The target was an OmpA-like domain-containing protein from Betaproteobacteria: MALAIQFEPNSSRVRPVSGPVLGTLVAAMQSPELKTSRFIIEGHADGRGAADRNLRLSQERADEVRLYLVALGVHPSRLRAVGKGASEPVRPGDPAAAENRRVRVVTVE

The starting binder was a nanobody, numbered sequentially along its chain: QVQLQESGGGLVQAGGSLRLSCAASGNLSGLKAMGWYRQAPGKEREFVASIFSNGIILYADSVKGRFTISRDNAKNTVYLQMNSLKPEDTAVYYCAVILPVSPGSSDLEVYWGQGTQVTVSS

Modelled complex:
Amino acid sequence: MALAIQFEPNSSRVRPVSGPVLGTLVAAMQSPELKTSRFIIEGHADGRGAADRNLRLSQERADEVRLYLVALGVHPSRLRAVGKGASEPVRPGDPAAAENRRVRVVTVE
Amino acid sequence: QVQLQESGGGLVQAGGSLRLSCAASGNLSGLKAMGWYRQAPGKEREFVASIFSNGIILYADSVKGRFTISRDNAKNTVYLQMNSLKPEDTAVYYCAVILPVSPGSSDLEVYWGQGTQVTVSS
């Protein structure tokens, strides 16, 4: 399952509007359908920076979301956080677009 | 090597208030969060509130506006001020801390206290 969690430019801080998304995500992860699954938490940056800075920022975003999911009750062994830098934009033709600054959650069998 | 001691539970009438404390001791290097959880009889343990080392605070929807989490960093102590208590808040309340498994690790481990009983009568 892929969900978008939004960030301000140059920030790993989760925006307040993402609170309901985190709650919905935890409910899904705890559901009978997904209770035994593991997940990759992918961090993403927009294309407005040096590649190494974008990789660090995207990793920080992933780590921050993972920490919140653990605090909300998801066991740490179910979650792996990975930064993707700016390598996988939602809008390739607009690397500065806000929707490129996101966290994506991928289910792993 | 992490120990958590909860205190402040008890019996209170609906509408009343309680303040829980949790003192953490031992090696807290890299502390990521301190929080409160609760477990009512016959139910799974549920999230109540957490305060993160970066200052962010999260609350469960069922307690927003009624409960306040705070931390005294000098004492490694987290508090839960519980106002407007309801019978549905009756549970054993647990303190927890989230730490890296080892220095510099991205892996996390959660340490739990023994719990303190909160009983809210109607």

All structures and binding effects here were computed, and it would take experiments to confirm them.

With L108Y in place, predicted binding fell below that of the starting design, which remained the reference, the best design so far. In the binder's CDR3 loop, L108 had rested against target R66, L67 and V70. Tyrosine kept the two hydrophobic partners but lost R66, suggesting that a broad ring fitted less well than a branched aliphatic chain.

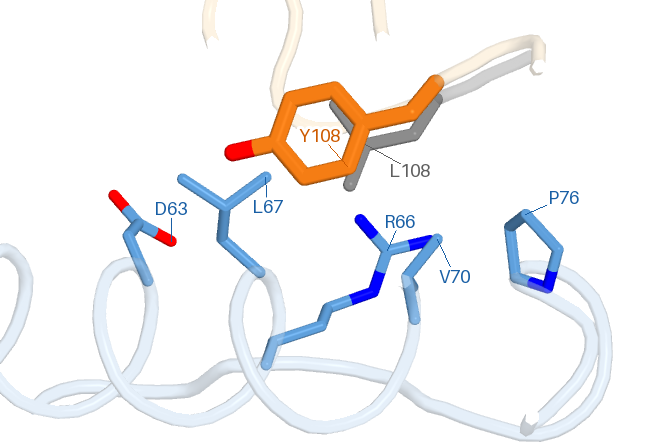
L108Y is shown near target D63, R66, L67, V70 and P76, with the old side chain gray, the new one orange and target residues blue. Each close-up shows one of several predicted models, with close polar atoms joined by dashes; only those that persist from model to model count as bonds in the text.

N54T/L58V, two swaps in CDR2, gave the reference a large predicted advantage. Threonine lost the hydrogen bond from N54 to target E64, and the shorter valine touched target L72 instead of Y68. Binder I56 also parted from target R13, and binder D107 lost its salt bridge to target R66. Neither swap could be blamed alone.

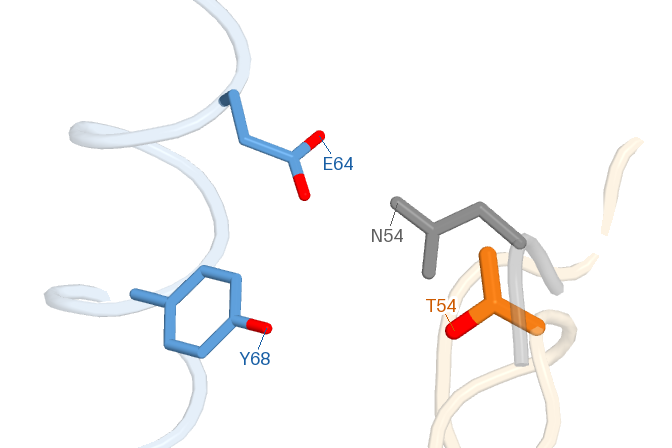
N54T is shown with target E64 and Y68.

Upon L58G/S106N, the complex was predicted to form far less readily. Binder L58 had leaned on target Y68, while S106 in CDR3 had made a backbone hydrogen bond to target R66. The design could not be placed reliably on the target, so its contacts were unknown. Removing the leucine side chain plausibly cost hydrophobic packing.

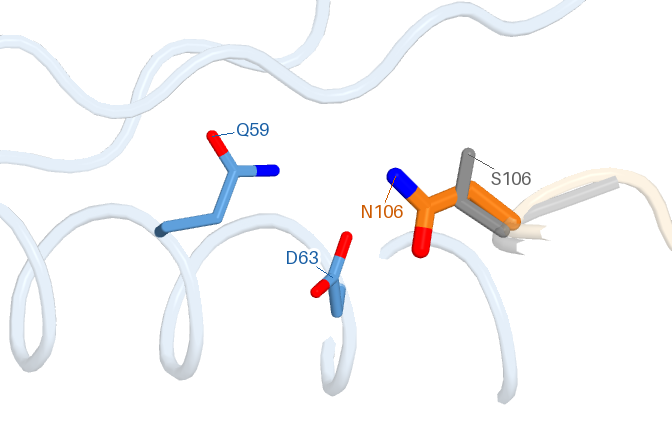
S106N is laid onto the reference pose beside target Q59 and D63.

There was reason to expect that N54I/L108Q made binding much weaker. No trustworthy binding geometry emerged, leaving only chemical inference. Isoleucine could not reproduce a side-chain hydrogen bond to target E64, and glutamine put a polar amide where leucine had covered target L67 and V70.

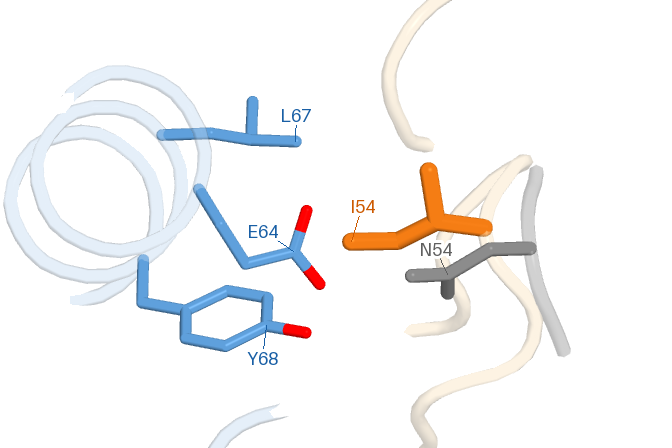
N54I is overlaid on the reference pose with target E64, L67 and Y68.

The S106G/V110P design was predicted to bind more loosely than the reference. Contacts explained little: glycine kept the backbone hydrogen bond to target R66, and position 110 merely went from grazing target V70 to grazing P76. Glycine frees a backbone and proline restricts it, so the conformational preferences of CDR3 may have changed.

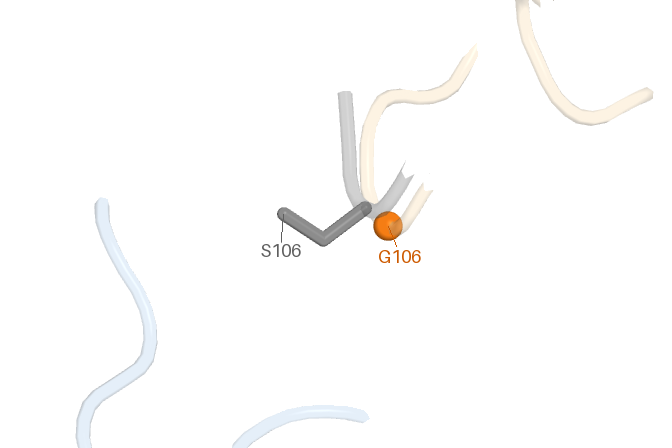
S106G is shown with no target residue near enough to draw.

For I98Y, the computed verdict was a severely impaired binder. I98 in CDR3 had nestled against L67, V70 and A71, a nonpolar patch on a target helix. The new design found no dependable placement, perhaps because tyrosine was too bulky for that space.

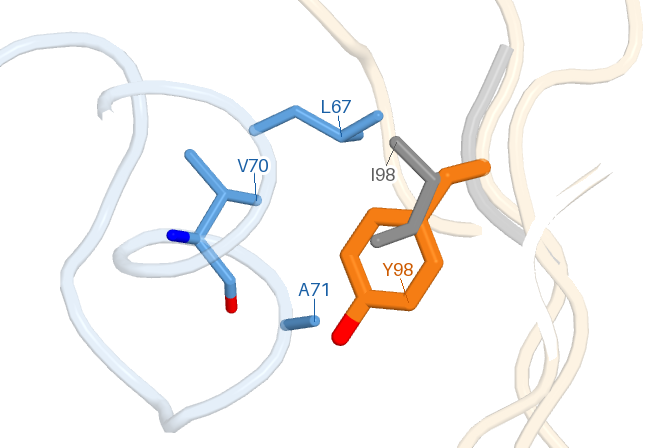
I98Y is superimposed on the reference pose against target L67, V70 and A71.

With I56R in place, predicted binding rose, and this design became the reference. Isoleucine in CDR2 had touched target R13 and Y68. Arginine still lay against Y68, and it added hydrogen bonds to that residue and to the target backbone at V14. Binder V110 also settled onto target P76. These gains apparently outweighed both the nearby positive charge of target R13 and the loss of the bond from binder N54 to target E64.

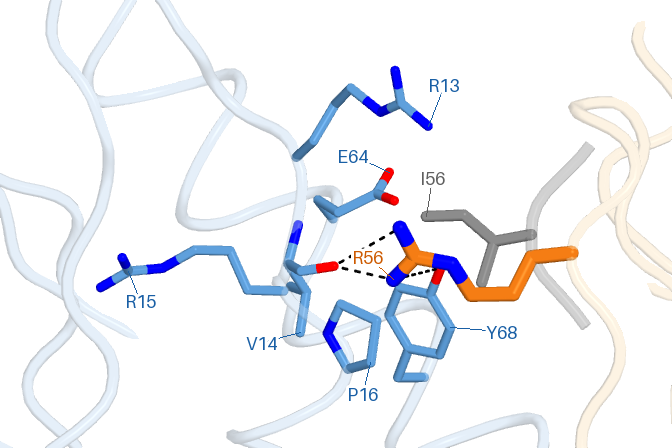
I56R is shown among target R13, V14, R15, P16, E64 and Y68.

K32R/F52M held the predicted advantage over the reference, and both swaps were carried forward. Position 32 in CDR1 still touched target L67, and position 52 in CDR2 still covered target L67, Y68 and A71. Elsewhere, binder R56 reached target P16, while binder S106 traded its hydrogen bond to target R66 for contact with D63. Flexible methionine may have fitted the helix better than a rigid ring, but neither swap was tested alone.

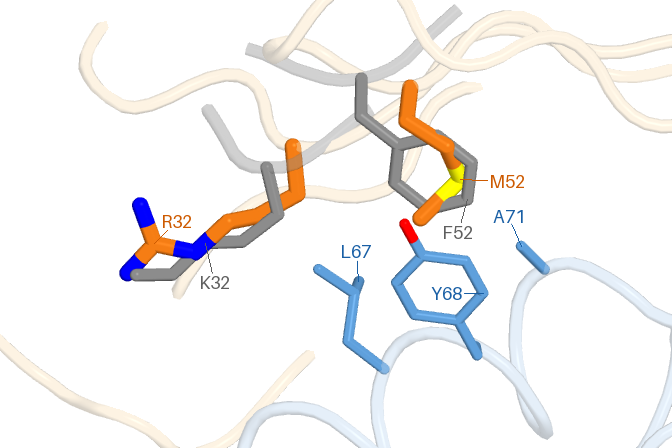
F52M and K32R are shown against target L67, Y68 and A71.

Upon S106T, the modelled complex formed about as readily, so serine stayed. Threonine kept the contact with target D63 and restored the backbone hydrogen bond to R66. That bond seemed to be worth little, as often happens when water can satisfy the same groups.

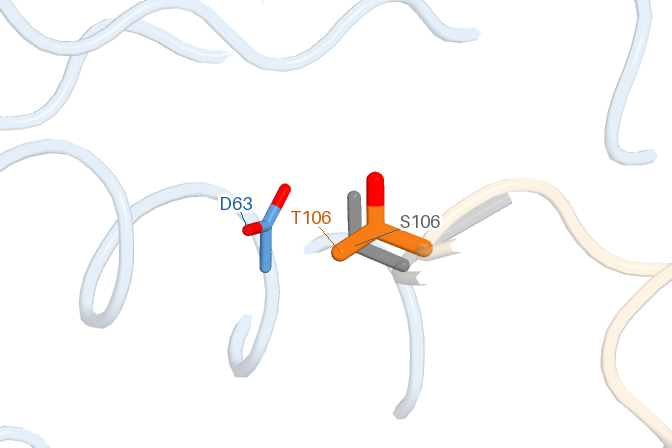
S106T is shown beside target D63.

S50A/R56D/L108I was expected to make binding stronger, and it became the reference. Aspartate gave up arginine's contacts with target V14 and P16, but kept a hydrogen bond to Y68 and formed a salt bridge with R13. Binder S50 in CDR2 had only brushed target A71, and alanine made no lasting contact. I108, like the leucine before it, covered target L67 and V70.

Elsewhere, binder framework residue Y37 gained packing against target A71, binder N54 hydrogen-bonded to target Y68, and binder D107 regained its salt bridge to target R66. Matching the charge of R13 was an attractive explanation, although the three swaps could not be separated.

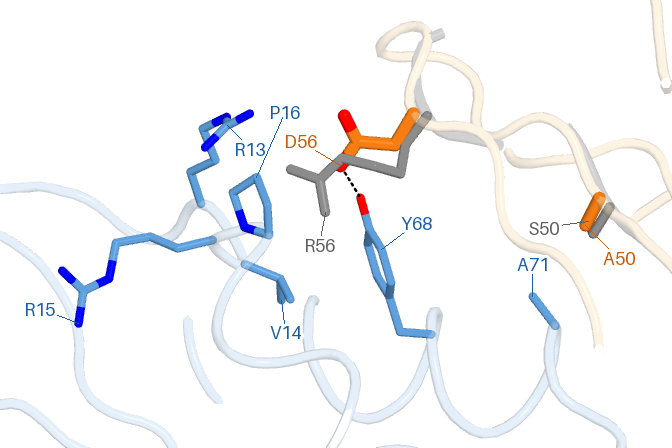
R56D and S50A are shown with target R13, V14, R15, P16, Y68 and A71.

The L58Y design was predicted to be on par with the reference, and leucine was retained. Both side chains lay across target Y68 and L72, suggesting that either could supply the necessary nonpolar surface. Binder S106 gained packing and a hydrogen bond with target D63, without evident net benefit.

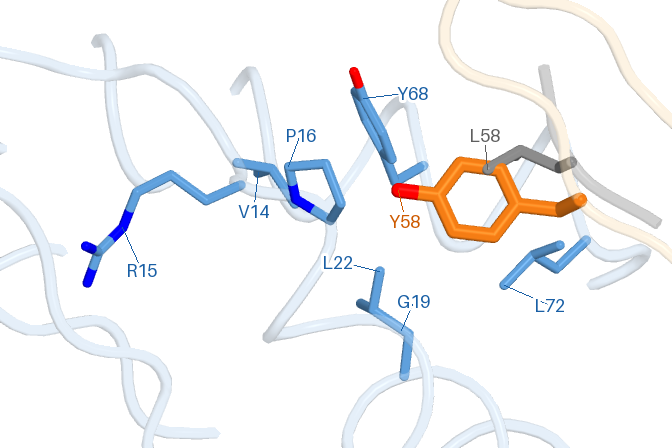
L58Y is shown near target P16, G19, L22, Y68 and L72.

For D107E, the computed verdict was an equivalent binder, and the swap was not kept. Both acids formed a salt bridge with target R66, so this CDR3 position appeared to tolerate an extra methylene group.

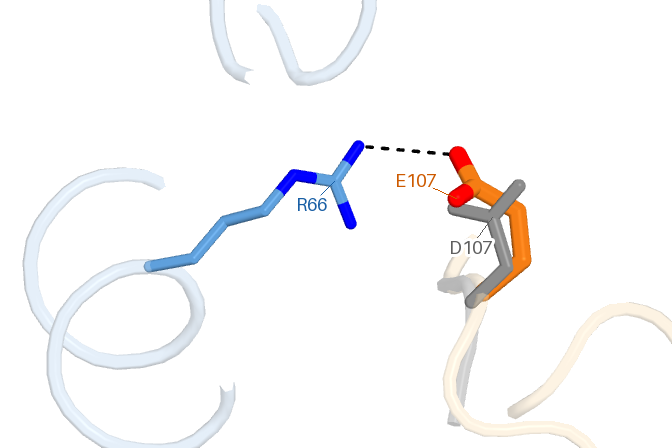
D107E is shown with target R66.

With S106R in place, predicted binding stayed about level, leaving the reference unchanged. Serine had only skimmed target D63 and R66, whereas arginine lay against Q59 and D63 and formed a salt bridge with the latter. The cost of desolvating and immobilizing a long charged side chain may have cancelled that gain.

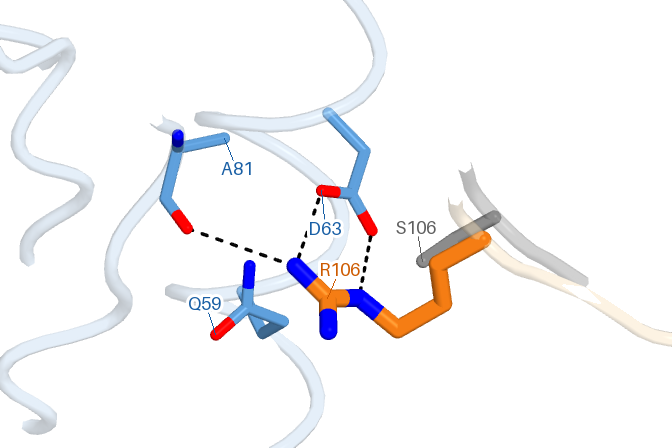
S106R is shown beside target Q59, D63 and A81.

R32Y left the predicted advantage with the reference. Tyrosine touched target L67 just as arginine had, but binder I98 lost its own contact with L67. The ring may have disturbed neighboring packing that the flexible chains of lysine and arginine had allowed.

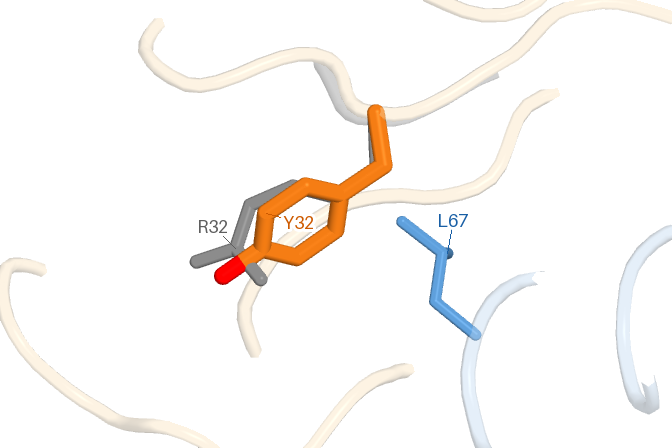
R32Y is shown against target L67.

Upon M52W/L58R/I108D, the complex was predicted to form far less readily, and the swaps were dropped. The original residues had together covered target L67, Y68, V70, A71 and L72. No reliable bound arrangement was found for the new design. A bulky tryptophan and two charges probably suited this largely hydrophobic face poorly, though their separate effects were unknown.

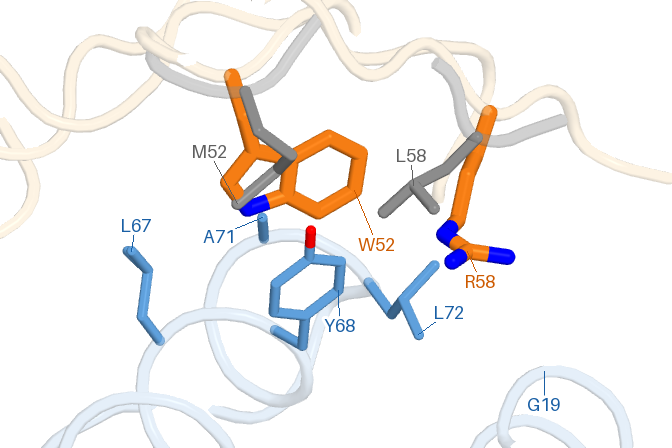
M52W and L58R are laid onto the reference pose with target G19, L67, Y68, A71 and L72.

There was reason to expect that D56H/L58Y/V110Q made binding weaker. Histidine kept the hydrogen bond to target Y68 and touched P16, but lost the salt bridge to R13. Y58 retained target Y68 and L72, while Q110 contacted target V70 instead of P76. Binder Y37 lost its packing against target A71, and binder S106 again engaged target D63. Because L58Y alone had made little difference, suspicion fell on the other two swaps.

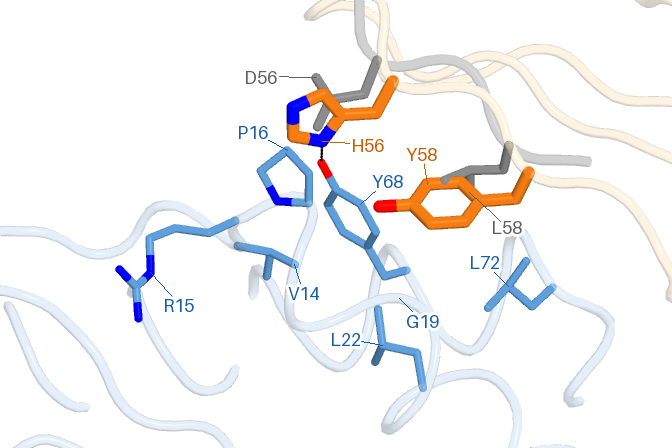
D56H and L58Y are shown near target V14, R15, P16, Y68 and L72.

The best design overall carried K32R/S50A/F52M/I56D/L108I relative to the start. It had a confidently modelled interface and was predicted to bind far better than the starting nanobody.

Its sequence was: QVQLQESGGGLVQAGGSLRLSCAASGNLSGLRAMGWYRQAPGKEREFVAAIMSNGDILYADSVKGRFTISRDNAKNTVYLQMNSLKPEDTAVYYCAVILPVSPGSSDIEVYWGQGTQVTVSS

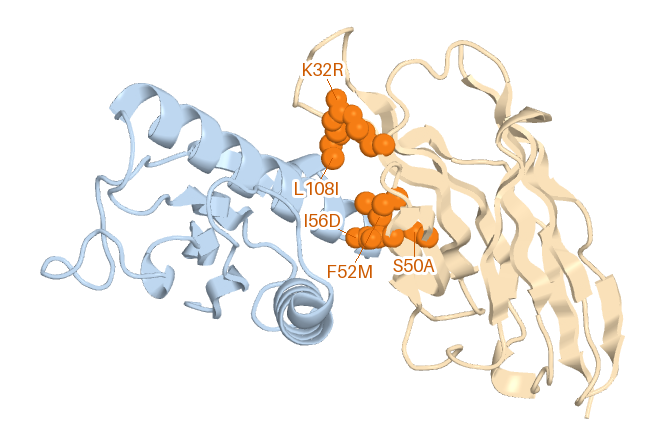
The whole final complex is shown with the target pale blue, the binder pale orange and the side chains that differ from the start as orange spheres.

The predictions favored a binder that covered the target's helical face at L67, Y68, V70, A71 and L72 with well-fitted, mostly nonpolar side chains. On the binder, these were methionine at 52, leucine or tyrosine at 58, and isoleucine at 98 and 108, assisted by a flexible arginine at 32. Framework F47 added packing, Y37 hydrogen-bonded to the target backbone at A71, and binder V110 rested on target P76.

Around that core, the predictions favored complementary polar groups: aspartate at binder 56 for target R13 and Y68, asparagine at binder 54 for hydrogen bonding, and either acid at binder 107 for target R66. Extra contacts from binder 106 brought no clear predicted gain. The changes to avoid were tyrosine at binder 32, 98 or 108 and, judging only from combined swaps, small or charged residues at 58, polar residues at 108, loss of the amide at 54, and glycine at 106 paired with proline at 110.